The target is a bacterial zinc finger CHC2-type domain-containing protein.

Target sequence: MARIPDDELTRLKTDISLVRLVEGSGVVLNKHAKDYLGRCPFHDDRTPSLVISPESNLWHCLGACGTGGSVIDWVMKIQGG

Starting nanobody, numbered sequentially along the chain: QVQLVESGGGLVQAGGSLRLSCAASGSLSGLYAEGWYRQAPGKQRELVATITTSGIIIYADSVKGRFTISRDNAKNTVYLQMNSLKPEDTAVYYCRHFFRRGEGHVSYWGQGTQVTVSS

The predicted pose of the binder on its target:
């Protein structure tokens, strides 16, 4: 696949709801204030530590793994990471 | 650059209390979460507690009801109040701060403070 231009990357990151994408990946999310909390699928997460922020459309694992990013980072991580 | 300095560790008998402090210096632009982690000998570092700027507070099940995370915005300091300490809480405690840098992210660790709980 050819490299995606920067303006198209911005549209993908803003147009795709991370909350819906993460829920579609099988992660149960519970709303806490303006953000969502769930179990991180990328490590053995006994404590729900995955935070999804709809305002920024970014996700972060606050557990020991410390990974995070945009919708693109999520897709790449869930497929091979 | 951000520098984190933990303090407040020490030796305490089971049932006792300690209050850990993590003072942050440098630019805090983009800060979105702060937390405490611990590592016991022979074990991996594990989450103890975190607090986000949006108000989410997370505790490990093993410390719920005994530990409280809080922050003082004026001093740029996050605290961990540890009550009803058990020998199983013995570990090096590290603070960690998470920052957004554009669309990326970075985190920083402190150097750690030893907590030893004797029976």
């Amino acid at each position: 696949m050819a490299r995606i231009p920067d303006d198209e990357l911005t549209r993908l990151k803003t147009d795709i709801s991370l909350v819906r994408l993460v829920e579609g990946s099988g992660v149960v999310l519970n709303k806490h204030a303006k953000d969502y909390l769930g179990r991180c699928p990328f490590h053995d997460d006994r404590t729900p530590s995955l935070v999804i922020s709809p305002e920024s459309n970014l996700w972060h694992c606050l557990g020991a793994c410390g990974t995070g990013g945009s919708v693109i980072d999520w897709v790449m991580k869930i497929q091979g990471g | 650059q951000v520098q984190l300095v933990e303090s407040g560790g020490g030796l305490v008998q089971a049932g006792g209390s300690l209050r850990l402090s993590c003072a942050a210096s440098g630019s805090l632009s983009g800060l979105y979460a702060e937390g405490w982690y611990r590592q016991a000998p022979g074990k991996q570092r594990e989450l103890v507690a975190t607090i986000t700027t949006s108000g989410i507070i997370i505790y490990a099940d093993s410390v719920k009801g005994r530990f409280t995370i809080s922050r003082d915005n004026a001093k740029n300091t996050v605290y961990l109040q540890m009550n009803s300490l058990k020998p199983e809480d013995t570990a090096v405690y590290y603070c960690r701060h998470f920052f957004r840098r554009g669309e990326g992210h970075v985190s920083y660790w402190g150097q750690g403070t030893q907590v030893t709980v004797s029976s």

All structures and binding effects here are computed predictions, so experiments might show something different.

The first variant makes two swaps in the binder's CDR2, S54I and I58L. S54 hydrogen-bonds to target D35, and I58 rests on target L37. Predicted affinity falls, so the starting design remains the parent, the design on which new swaps are made. I54 touches target D35 without a hydrogen bond, and the new leucine shifts to target S49. Either change could be responsible.

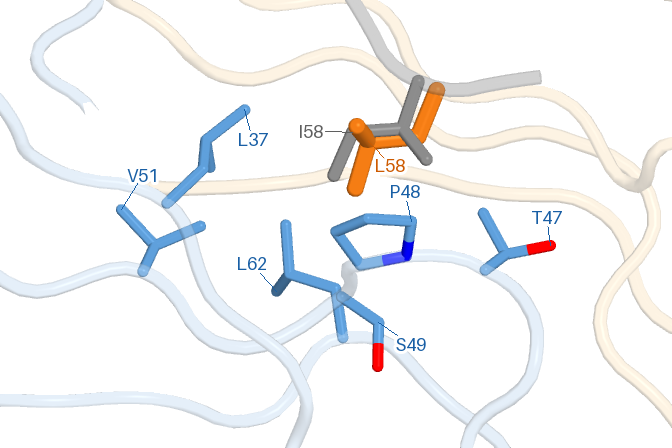
I58L near target L37 and S49, with the old side chain gray, the new one orange and target residues blue. Each close-up shows one of several predicted models, with close polar atoms joined by dashes; only those that persist from model to model count as bonds in the text.

T50Y, S54W and F98I replace two residues lying against target L62, plus the serine bonded to target D35. This variant ranks worse. It has no reliable modelled pose, so crowding by the two new rings is only a guess.

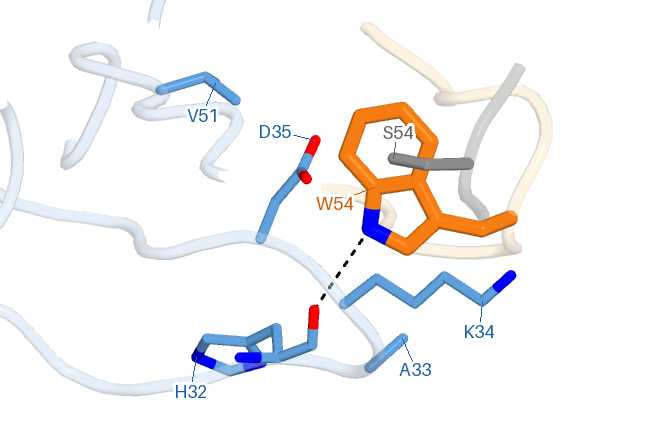
S54W beside target H32, K34 and D35.

Next come I56E, F98L and H105F. I56 touches target H32, D35 and V51, and F98 touches target L62. H105 meets target H60, T67 and G68 and bonds to the G66 backbone. The set is predicted to be harmful. E56 bonds to target H32 but leaves D35 and V51, while both new CDR3 residues contact only target H60. A carboxylate may be unwelcome so near the acidic D35.

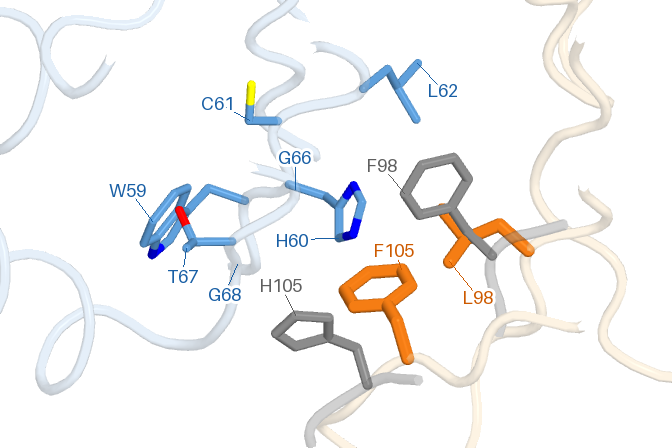
H105F and F98L near target H60, L62 and G66.

Y32Q, Y59F and R96F alter a CDR1 ring on target H60, a tyrosine grazing target T47 and an arginine bonded to the target G63 backbone. Predicted affinity falls sharply. No dependable pose emerges to show which swap matters.

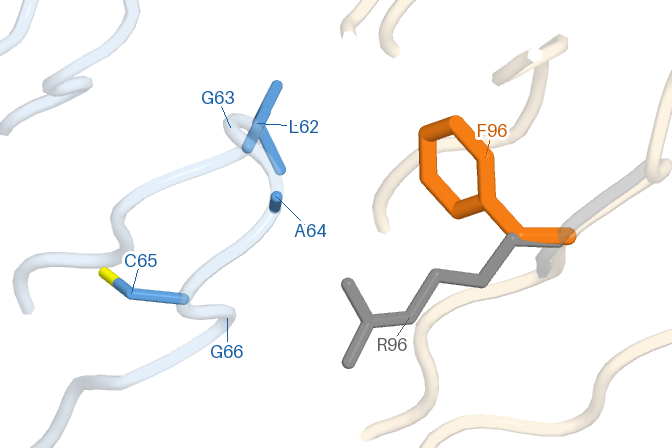
R96F overlaid on the parent's pose, near target L62 and G63.

Another variant combines Y32F, F98I and R100H. Y32 sits on target H60 and F98 on target L62, while R100 skims target S53, S56 and L58. The swaps are predicted to be harmless but bring no gain, and the parent stays. All three new residues reach target H60, with H100 forming a hydrogen bond, but binder A33 loses target L62. Gains and losses may cancel.

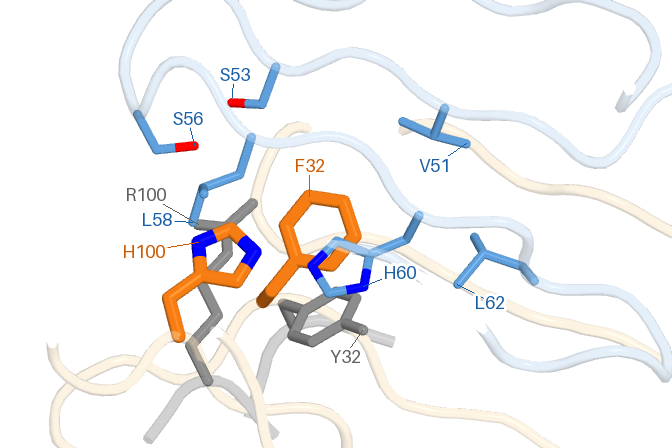
Y32F and R100H near target V51, L58 and H60.

E34K, F98R and H105L change a residue with no stable target contact, the ring on target L62 and the histidine spanning target H60 and the G66 loop. Predicted affinity rises, and this becomes the parent. L105 keeps target H60, R98 only brushes the target, and K34 still has no partner there. Binder I58 gains target S49 and L62. Leucine may fit well against the histidine ring, but its effect cannot be separated from the others.

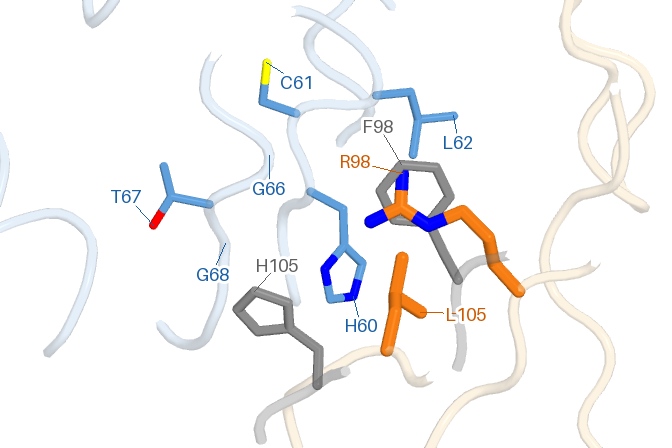
H105L and F98R near target H60, C61, L62 and G66.

Y32W, I58R and E103L follow. Y32 touches target H60 and L62, and I58 touches target L37, S49 and L62. E103, in CDR3, forms a salt bridge with target K13, close to target L58 and D73. The variant ranks far worse and cannot be placed reliably. Losing the bridge and putting a charge among leucines are both plausible costs.

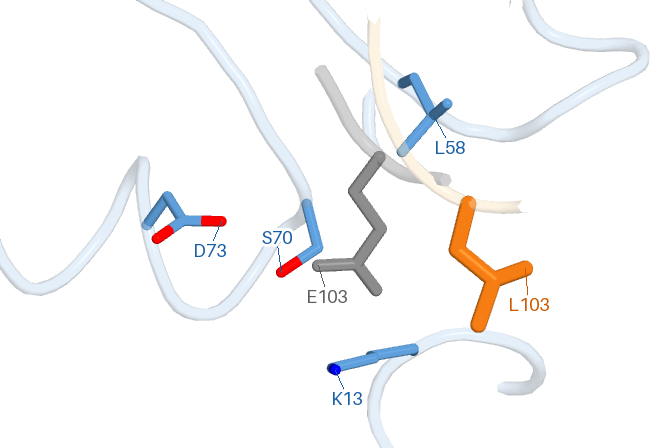
E103L overlaid on the parent's pose, near target K13, L58 and D73.

S54F and L105R replace the serine bonded to target D35 and the leucine on target H60. The pair is predicted to be very harmful. Both side chains grow and might crowd their partners, though there is no trustworthy pose to check.

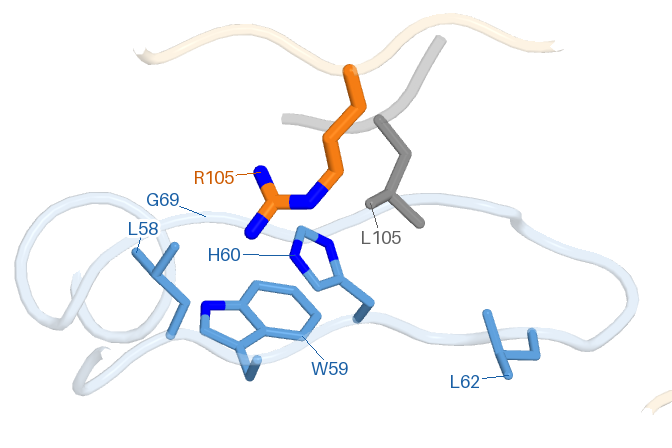
L105R overlaid on the parent's pose, near target L58 and H60.

With I56N and R100E, the outgoing residues are an isoleucine on target H32, L37 and V51 and an arginine bonded to target S56. Predicted affinity falls. N56 bonds to the target H32 backbone and E100 to target S56 and H60, but binder Y32 and I58 both lose target L62. The added hydrogen bonds may not repay the lost nonpolar packing.

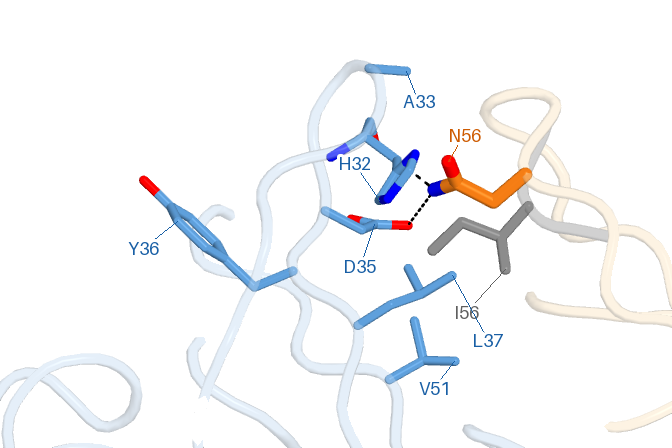
I56N among target H32, D35, L37 and V51.

G30D and T52L change a CDR1 glycine without a lasting contact and a CDR2 threonine just reaching target L62. This variant ranks better and becomes the parent. L52 settles against target V51 and L62, while D30 makes no steady contact. Covering that hydrophobic patch probably outweighs the losses, which include the bond from binder S54 to target D35.

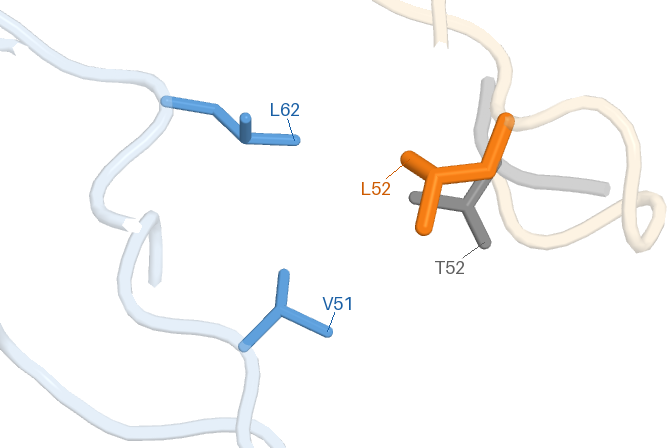
T52L beside target V51 and L62.

Y32W, T50L and E103S affect the ring on target H60 and L62, the threonine on target L62 and the salt bridge to target K13. Predicted affinity falls steeply, and the pose is uncertain. Tryptophan at 32 again accompanies loss of the charge at 103, so their effects remain entangled.

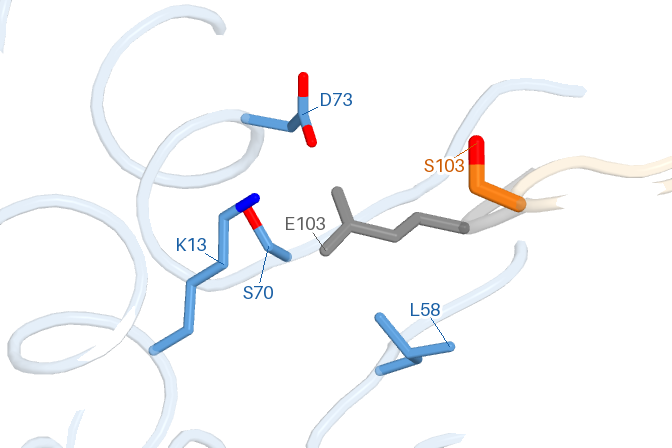
E103S overlaid on the parent's pose, near target K13 and D73.

The next swaps are L52G, I56W and R98H. L52 covers target V51 and L62, and I56 meets target H32, D35 and L37. R98 now touches target L62 and bonds to the target backbone at C61 and G66. The combination is predicted to be helpful and is carried forward. W56 spans target L37, V51 and L62 and hydrogen-bonds to target D35, as binder S54 does once more. H98 keeps target L62. Glycine probably makes room for the indole, which takes over the hydrophobic patch while offering its NH to the aspartate.

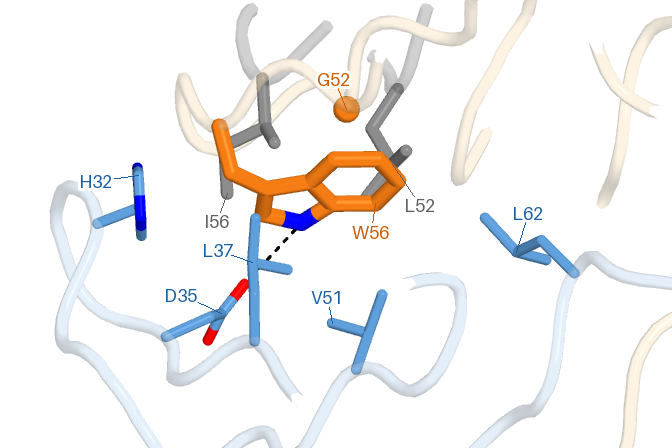
I56W and L52G near target D35, L37, V51 and L62.

T50L and L105T replace a threonine now only grazing target L62 and the leucine on target H60. The result ranks far worse. L50 reaches target L62 and T105 keeps target H60, but binder L47 loses target L62 and binder I58 loses target P48 and S49. The larger residue at 50 may displace its neighbours, or threonine may cover the histidine less well.

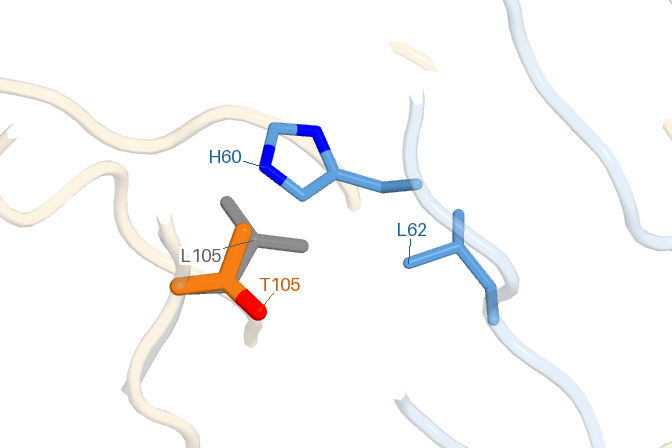
L105T near target H60 and L62.

W56T, H98F and E103D change the broadly packed tryptophan, the histidine on target L62 and the glutamate paired with target K13. Predicted affinity falls. D103 keeps the salt bridge, and F98 touches target L62 and G66. T56 retains target D35 and L37 but misses V51 and L62, making reduced hydrophobic coverage a likely cause.

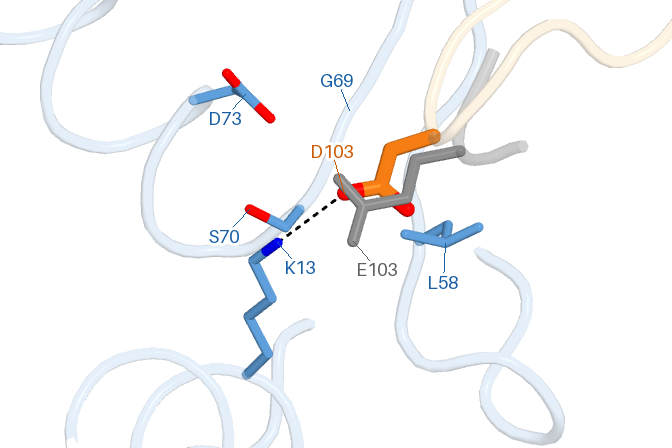
E103D near target K13, G69 and D73.

I58T, E103Q and G104R act on the isoleucine against target L37, P48 and S49, the bridge to target K13 and a glycine skimming target H60. Together they are predicted to be strongly harmful. T58 scarcely reaches its partners, Q103 keeps only target L58, and R104 adds little. Glutamine has glutamate's shape without its charge, which points to the lost bridge, although weaker packing at 58 may also count.

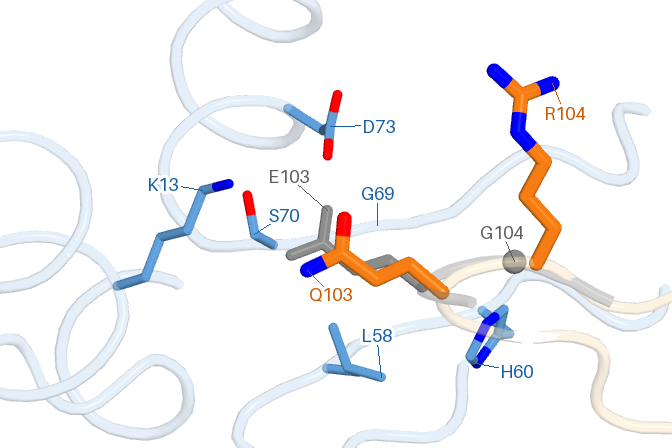
E103Q and G104R near target K13, L58 and H60.

R96Y and G102D change CDR3 residues in faint contact with target L62 and L58, respectively. The variant ranks worse. Y96 has no stable partner, D102 stays peripheral, and binder H98 loses target L62. These contacts offer no clear explanation.

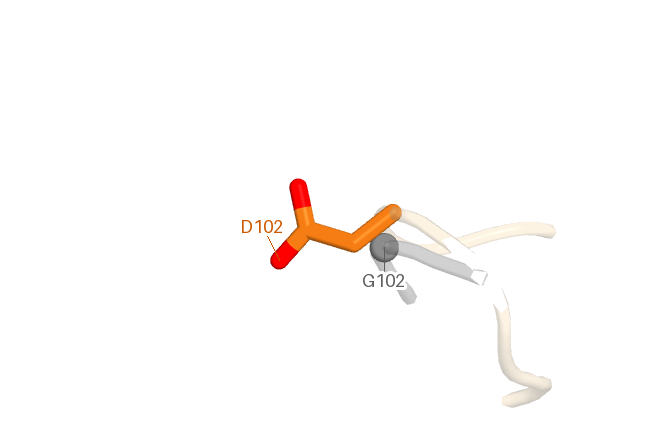
G102D, with no target residue close enough to draw.

Y32M and S54K replace the ring on target H60 and the serine bonded to target D35. Predicted affinity falls a long way. M32 touches target V51 and H60, and K54 forms salt bridges with target D35 and E55, yet binder I58 loses target P48 and S49. Surface salt bridges often gain little over contact with water, and these may not offset the disturbed packing.

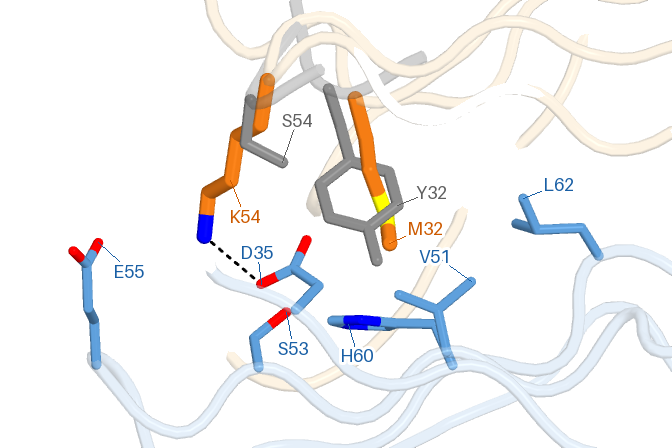
Y32M and S54K near target D35, V51, E55 and H60.

The best design carries G30D, E34K, T52G, I56W, F98H and H105L. It ranks far better than the start, and its interface is predicted with confidence.

Its sequence: QVQLVESGGGLVQAGGSLRLSCAASGSLSDLYAKGWYRQAPGKQRELVATIGTSGWIIYADSVKGRFTISRDNAKNTVYLQMNSLKPEDTAVYYCRHHFRRGEGLVSYWGQGTQVTVSS

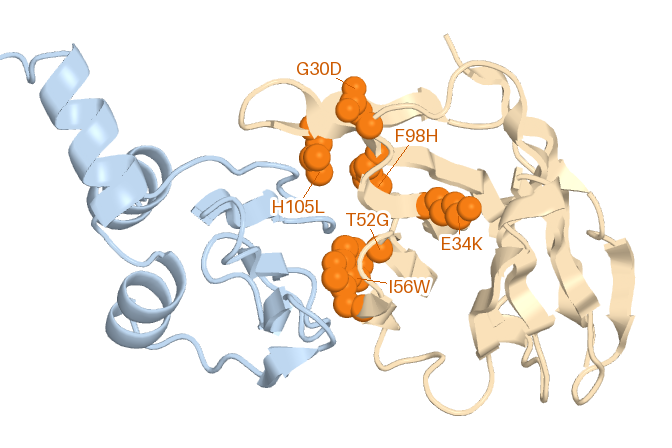
The whole final complex, with the target pale blue, the binder pale orange and side chains that differ from the start as orange spheres.

The predictions favor a binder that covers the hydrophobic patch of target L37, V51 and L62 while hydrogen-bonding to neighbouring D35. Tryptophan at binder 56 does both when paired with glycine at 52, supported by a small serine at 54 and isoleucine at 58. Binder L47 and H98 also lie against target L62, and binder Y37 bonds to its backbone. Target H60 is well served by an aromatic of tyrosine's size at 32 and leucine at 105. Target K13 appears to want an acidic partner at 103, despite nearby target D73.

The predictions disfavor bulkier residues at 50 and 54, polar side chains with little hydrophobic surface at 56 and 58, a neutral residue at 103 and aromatic replacements for binder R96. Every variant combines swaps, so these preferences are inferred from patterns. Across them, new polar contacts seem a poor trade when they come at the expense of existing packing.